Target, a DUF5069 domain-containing protein from Nitrospirota: MDQPYPRSPKALLGGIAHLGRFIDKIRLRHAGHIQDYNYITTGFDKYLIEFLGIDAQVFEQRVLAGGTDEELLAWVKANGKPVTDAEIRLFSRNLLKSEPKDDAARQRFRGRLQEIATKRGVPVSALPVVTTWADVIELDEGRLQP

Starting design, a 64-residue minibinder: PFAHIRRIFALLVNGKLDAETGMAHHLRFLARYGRSGDPEAEALVHQARRVLRILDAPSKQYDN

This is the structural model for those sequences.
Amino acid sequence: MDQPYPRSPKALLGGIAHLGRFIDKIRLRHAGHIQDYNYITTGFDKYLIEFLGIDAQVFEQRVLAGGTDEELLAWVKANGKPVTDAEIRLFSRNLLKSEPKDDAARQRFRGRLQEIATKRGVPVSALPVVTTWADVIELDEGRLQP
Amino acid sequence: PFAHIRRIFALLVNGKLDAETGMAHHLRFLARYGRSGDPEAEALVHQARRVLRILDAPSKQYDN
């Protein structure tokens, strides 16, 4: 059973969290996978697109035309808004530390944990403790380190 | 004259200050300097607006 995952949102490309994952998501979705994942218009994808100041559809087409991570990073730097290394660090830290902020978000977060627990056949109490959206992704995709 | 806001930014970038506190300081900075036309503040005004867009992103509530 093929279960391809995009790389972790924690994987940095040019210091930028989620960029490598977004590149992988574009390729996987074009190939017919991960159709049920949030894509471009919401979530970490939207946050990244807005930070970089790139056109999502243009970037999507650039990724599908091929190229290495380094080539795609160069494209982002050439076609996006200027950003400093300090702003990149702040963006990446804020993305990776993001937690649910209100009662509705906390309910969705708990519901996501229950879905993961159900898939594993265990109670939620048996899951590693996670507090961030990024770590829920890692837990769900089997990358969370003990 | 700008030592305080530079210190706040450094603390934020290094993960030593929480986002909510950092936002409050940058909002106060913009209230005072955002329309001042002061050429010495110009780069810091630009930076403060970027910081607020980064820290106030509505997409922080998502998974996958």

The site has two parts. The binder's first and third helices rest on a largely hydrophobic patch formed by target Y47, F51, A86, L90 and F91, bordered by the charged E87, R89 and R93. The binder's C-terminal tail reaches a second area around target N38, G43, R112 and W133.

All structures and binding effects described here are computed, so however plausible they look, they remain predictions. Each candidate adds mutations to the parent sequence, meaning the best binder so far.

## Candidate 1: I54E/A57M/S59R

Binder I54 nestles against target F51, L90 and F91, A57 rests on target Y47, and S59 has no steady partner. What happens when position 54 becomes acidic and the other two grow?

Result: The modelled interaction gets much weaker, and no reliable pose emerges. Burying a charge among hydrophobic side chains is a likely cause, though the three mutations cannot be separated.

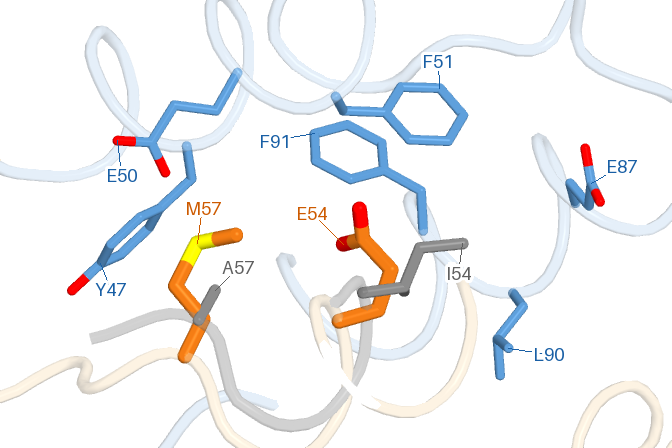
I54E and A57M near target Y47, F51, L90 and F91, with old side chains in gray, new ones in orange and target residues in blue. These views use one predicted model apiece and draw its polar contacts as dashes; the text goes by what most predictions agree on, which may be fewer bonds.

## Candidate 2: F9Q/V51L/I54F

Binder F9 touches target A86, while V51 and I54 share target L90. How does a polar residue at 9 combine with larger hydrophobic ones at 51 and 54?

Result: The set is predicted to be severely damaging. The binder cannot be placed with confidence, perhaps because two enlarged side chains crowd the same patch.

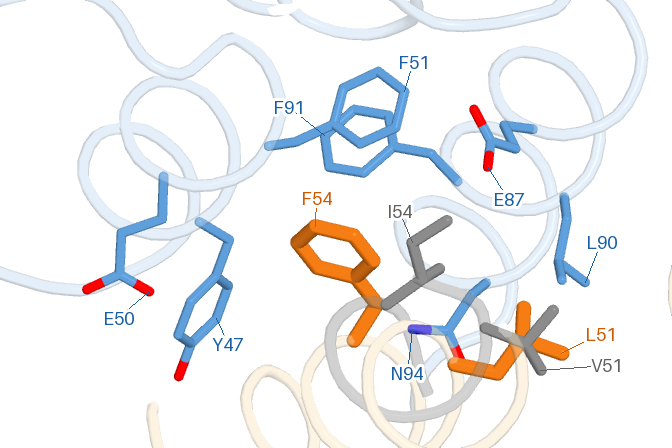
I54F and V51L beside target F51, L90 and F91.

## Candidate 3: F9I/V13I/D56E

Binder F9 and V13 both meet target A86, and V13 also contacts target R89 and R93. Binder D56 has no regular contact. What do three fairly conservative mutations do?

Result: The modelled interaction gets weaker. I9 loses its contact, I13 only grazes target A86 and L90, and E56 stays unengaged. The first helix probably sits less snugly.

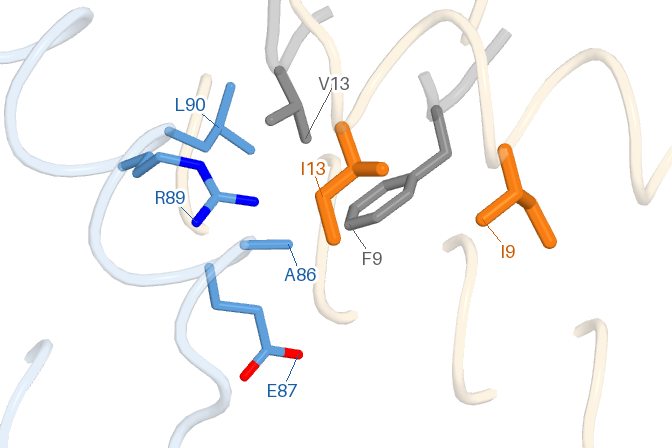
V13I and F9I with target A86, R89 and L90.

## Candidate 4: F9L/L12Y/I54L

Binder F9 leans on target A86, L12 brushes target L90 and R93, and I54 occupies the hydrophobic patch. Can two leucines and a tyrosine do these jobs?

Result: A much weaker modelled interaction follows, without a dependable pose. Leucine is about as hydrophobic as isoleucine but branches differently, so shape may matter at 54, although either other mutation could be responsible.

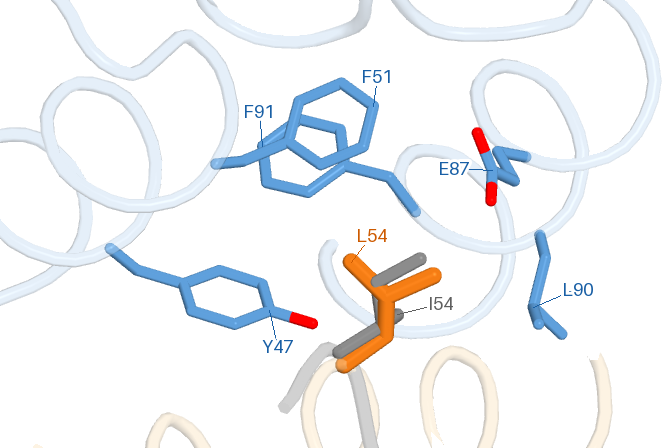
I54L among target Y47, F51, L90 and F91.

## Candidate 5: L55A/A57G

Binder L55 lies against target L90 and N94, and A57 against target Y47. What comes of trimming both?

Result: Trimming is predicted to be highly damaging, leaving the binder's position uncertain. It removes hydrophobic surface, and glycine may also loosen the start of the tail.

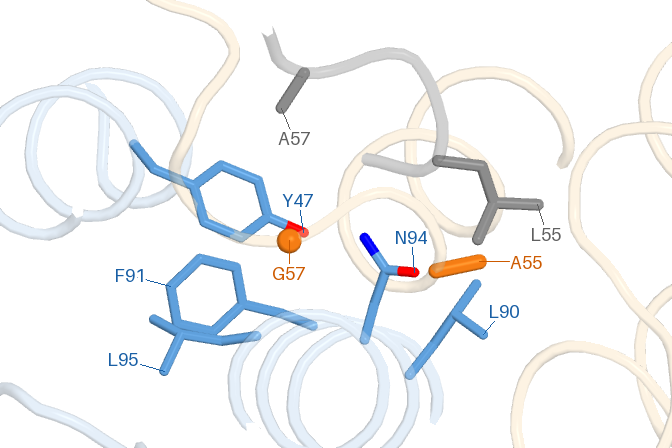
L55A and A57G, laid onto the parent's pose, near target Y47, L90 and N94.

## Candidate 6: L12Y/I54W

Binder L12 only skims target L90 and R93, whereas I54 fits against target F51, L90 and F91. How do large aromatic rings fare here?

Result: The modelled interaction gets far weaker, with no convincing arrangement of the two proteins. Tryptophan may be too large for the space isoleucine fills, but L12Y could contribute.

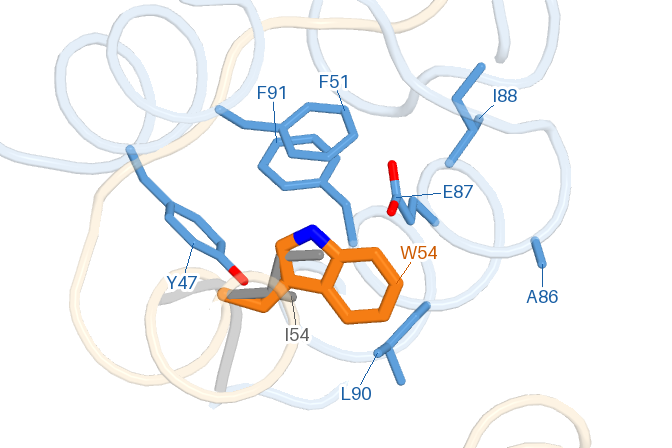
I54W, laid onto the parent's pose, with target F51, L90 and F91.

## Candidate 7: L55T/Q61F

Binder L55 contacts target L90 and N94, and Q61 lightly touches target R108 and W133. What if the helix position becomes more polar and the tail position more hydrophobic?

Result: The exchange is predicted to be damaging. The binder adopts a different pose, with F61 on target Y47, N94 and L95, and T55 just reaching target N38 and R108. Losing the leucine may release the helix from its original seat.

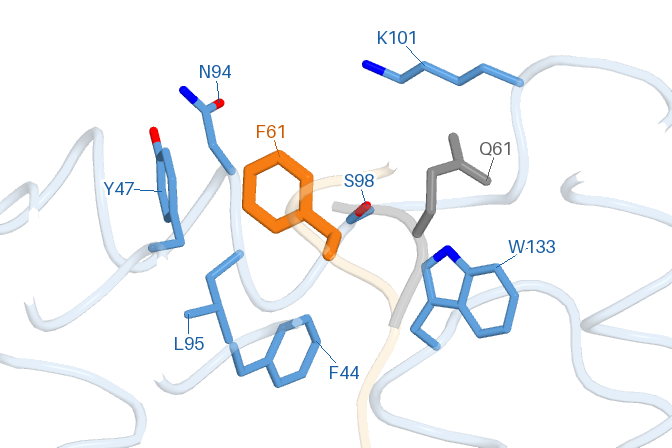
Q61F near target Y47, N94 and L95.

## Candidate 8: I54F/K60Y/Y62F

Binder I54 sits in the hydrophobic patch, the backbone of K60 hydrogen-bonds to target W133, and Y62 covers target G43. What is the effect of new aromatics at all three?

Result: The modelled interaction becomes much weaker and yields no trustworthy pose. I54F, shared with candidate 2, is a reasonable suspect, though neither candidate isolates it.

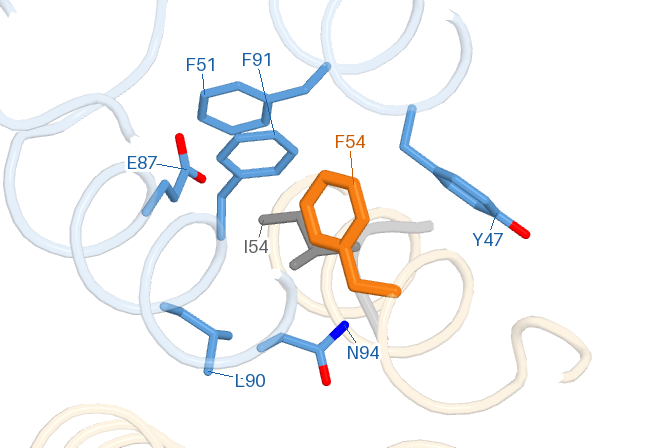
I54F alongside target Y47, F51, L90 and F91.

## Candidate 9: L12F/L55M/D63N

Binder L12 grazes target L90, and L55 rests on it. Binder D63 lies against target W133 and forms a salt bridge with target R112. How does neutralizing that acid play out alongside two hydrophobic swaps?

Result: These mutations are predicted to be damaging. F12 and M55 both contact target L90, but N63 moves to target G43 and F44, and binder F9 leaves target A86. Giving up the R112 and W133 contacts without a good substitute may explain the decline.

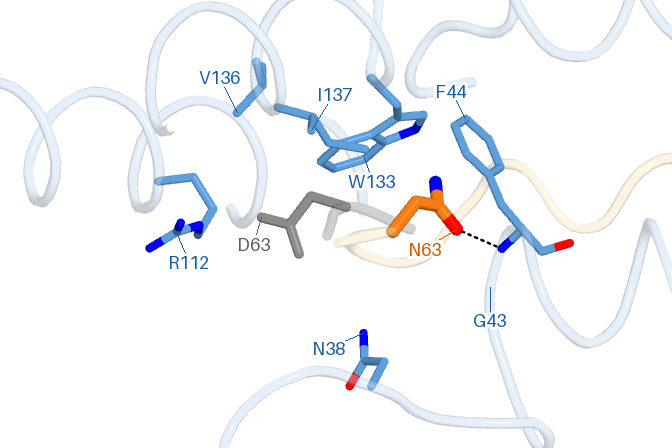
D63N with target G43, F44, R112 and W133.

## Candidate 10: F9L/K60D/Y62W

Binder F9, K60 and Y62 contact target A86, W133 and G43, respectively. What follows from a leucine at 9, a reversed charge at 60 and a bigger ring at 62?

Result: The modelled interaction weakens. W62 reaches target N38, R112 and W133, but D60 only brushes target A105 and R108, L9 has no lasting contact, and binder R50 stops packing against target E87. The losses apparently outweigh the gains.

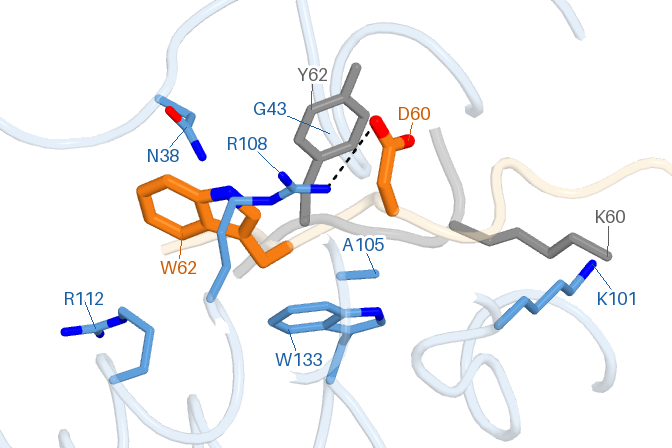
Y62W and K60D near target N38, R108, R112 and W133.

## Candidate 11: I54T/L55Y/D63V

Binder I54 and L55 both press on target L90, while D63 pairs with target R112. Can the helix take hydroxyl groups while the tail drops its acid?

Result: The combination is predicted to be very damaging, and the binder finds no clear position. Both parts of the interface are probably disturbed at once.

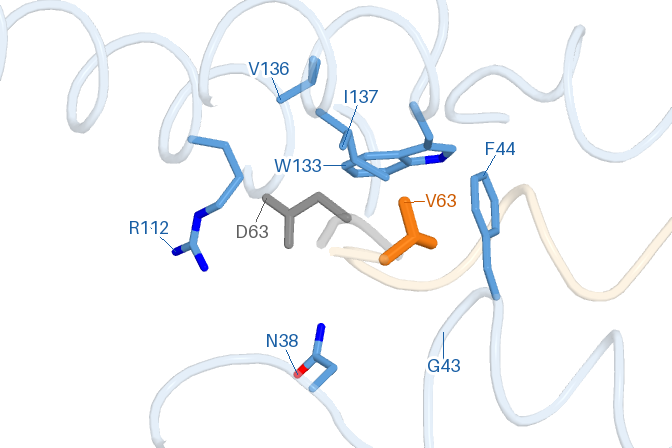
D63V beside target N38, R112 and W133.

## Candidate 12: F9L/N64F

Binder F9 touches target A86. The terminal N64 rests on target Y37 and makes hydrogen bonds with target R21, K25 and N38. What does a ring at the chain's end do, paired with leucine at 9?

Result: The modelled interaction gets far weaker, with no credible pose. Phenylalanine cannot reproduce asparagine's side-chain hydrogen bonding, which may add to any cost of replacing F9.

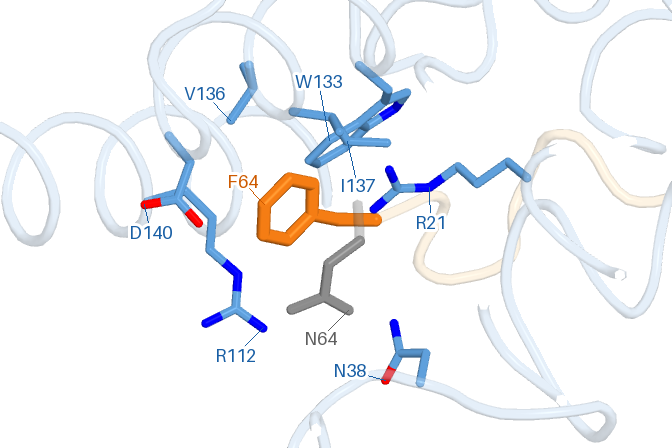
N64F with target R21, N38, R112 and W133.

## Candidate 13: F9I/Q61D

Binder F9 sits on target A86, and Q61 makes glancing contact with target R108 and W133. How does an acid near that arginine fare together with isoleucine at 9?

Result: This pair is predicted to be strongly damaging. No pose is reliable enough for contacts to explain the loss.

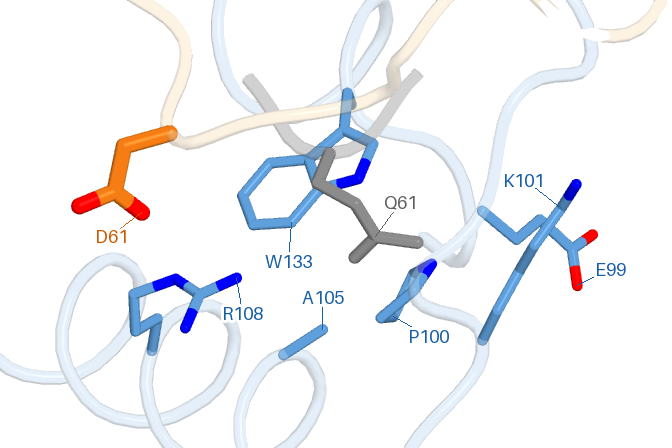
Q61D, laid onto the parent's pose, near target K101, R108 and W133.

## Candidate 14: A57L/K60L

Binder A57 touches target Y47, and K60 bonds through its backbone to target W133. What do two leucines change?

Result: They are predicted to be tolerated, performing about as well as the parent sequence, which remains the starting design. L57 contacts target Y47, N94 and S98, while L60 meets target G43, F44 and W133 and makes a backbone hydrogen bond to target R108. The broader contact brings no evident benefit.

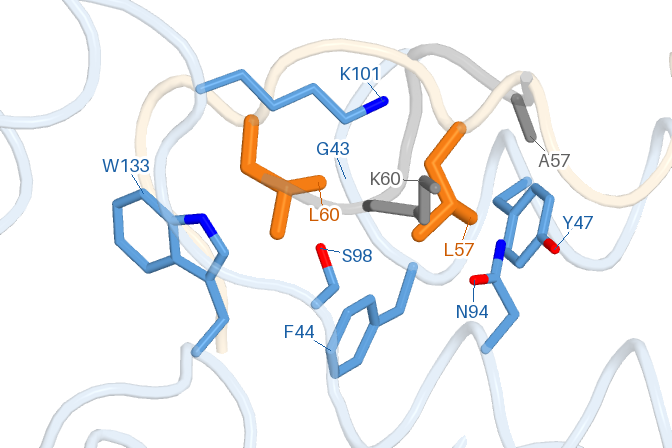
K60L and A57L near target F44, Y47, N94 and W133, with the old binder laid onto the new pose.

## Candidate 15: Q61D/D63F

Binder Q61 skims target R108 and W133, and D63 holds the salt bridge to target R112. What if the acid moves to 61 and a ring takes its place?

Result: The modelled interaction gets stronger, and this becomes the parent sequence. D61 takes over the salt bridge, while F63 lies against target R112, W133, V136, I137 and D140. Binder N14 also gains a hydrogen bond to target R89.

The two mutations may cooperate, one preserving the charge pair while the other covers hydrophobic surface. That would fit candidates 9 and 11, which remove the acid without replacing it. Neither mutation is tested alone, and Q61D also appears in the unfavorable candidate 13.

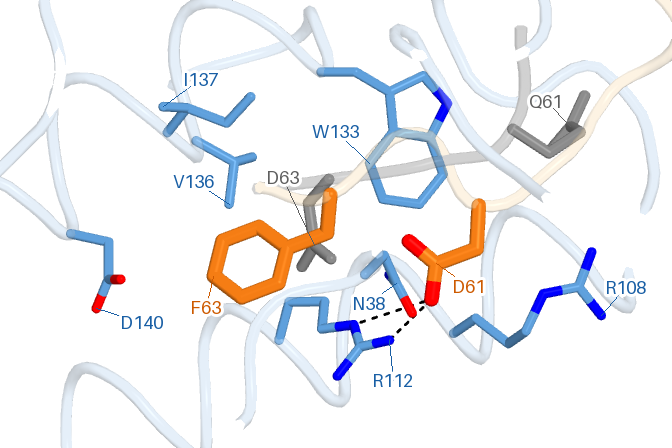
D63F and Q61D with target R108, R112, W133 and I137.

## Candidate 16: L27R/E42K/Y62D

Binder Y62 now touches target G43, F44, S98 and W133, while L27 and E42 of the binder make no steady contact. What happens with an acid at 62 and basic residues at the other two?

Result: The set is predicted to be advantageous, and all three mutations join the parent sequence. D62 hydrogen-bonds to target N38 and T42, and binder S59 gains contacts with target G43 and K46. Meanwhile, binder V13 and N14 let go of target R89, and V13 replaces V51 on target L90. Better hydrogen bonding along the tail may account for the gain, though indirect effects of R27 and K42 in the binder are possible.

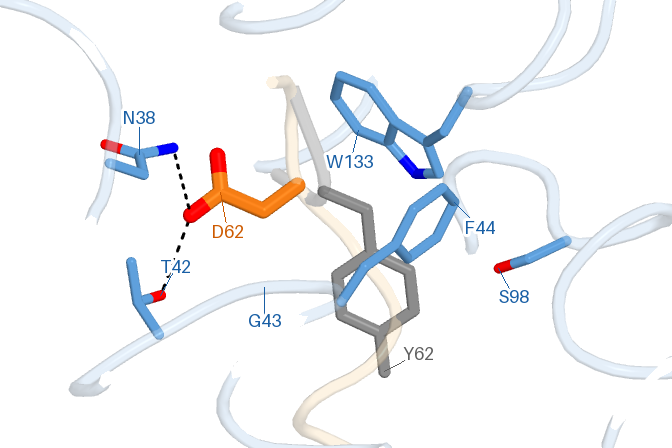
Y62D beside target N38, T42 and G43.

## Candidate 17: V13D/L30I/D62Y

Binder V13 contacts target A86, L90 and R93, L30 has no stable partner, and D62 bonds to target N38 and T42. What comes of an acid at 13, isoleucine at 30 and a return to tyrosine at 62?

Result: The modelled interaction strengthens, and the mutations are kept. D13 forms a salt bridge with target R89 while retaining the contacts with target A86 and R93. Y62 now lies against target R108 and R112, and some tail contacts disappear, including the backbone hydrogen bond from F63 to target N38.

The new salt bridge is a plausible contributor. Since both Y62D and its reversal occur in improved designs, neither residue can be called better at 62.

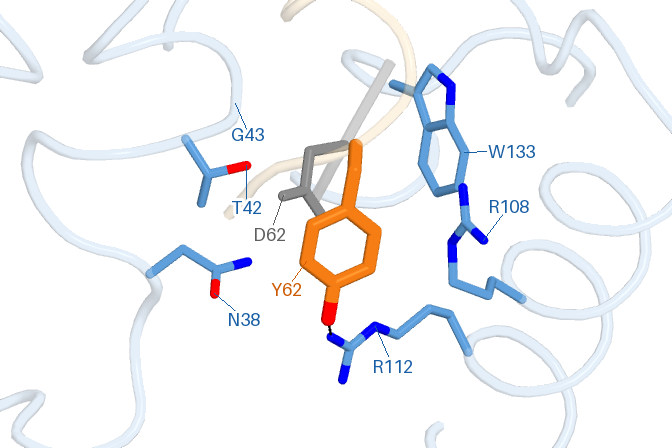
D62Y with target N38, T42, R108 and R112.

## The best design and what the target wants

Best sequence overall, from candidate 17: PFAHIRRIFALLDNGKLDAETGMAHHRRFIARYGRSGDPEAKALVHQARRVLRILDAPSKDYFN

It carries V13D/L27R/L30I/E42K/Q61D/D63F. Its modelled interaction is much stronger than the starting design's, and its interface is predicted with confidence.

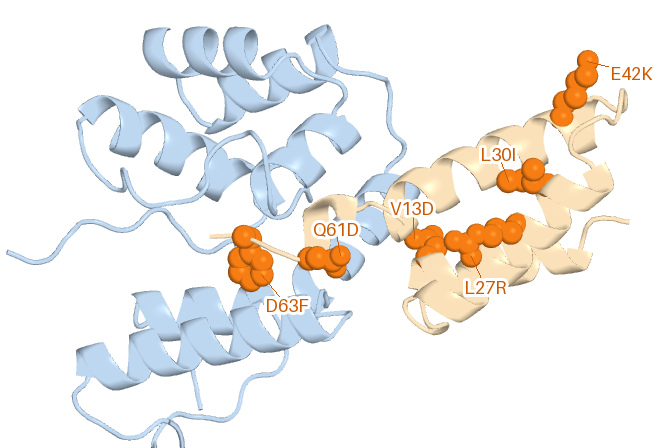
The final complex, with the target in pale blue, the binder in pale orange and side chains that differ from the start as orange spheres.

On the helices, the predictions favor isoleucine at binder position 54, against target F51, L90 and F91, supported by leucine at 55 and phenylalanine at 9. Every candidate that replaces one of these fares worse, and far worse whenever I54 changes, although other mutations are always present. At the patch's edge, the best model has complementary charges, pairing binder D13 with target R89 and binder R50 with target E87.

In the tail, the predictions favor an aromatic residue at 63 against target W133 and I137, introduced together with an acid at 61, although D61 keeps no steady contact in the final model. They also favor retaining the polar N64 beside target R21, K25 and N38. Binder positions 57, 60 and 62 appear more accommodating.

The changes to avoid, by these predictions, are charge or altered shape at 54, a smaller or more polar residue at 55, a bulky ring at 64, and removal of the acid at 63 with nothing to compensate.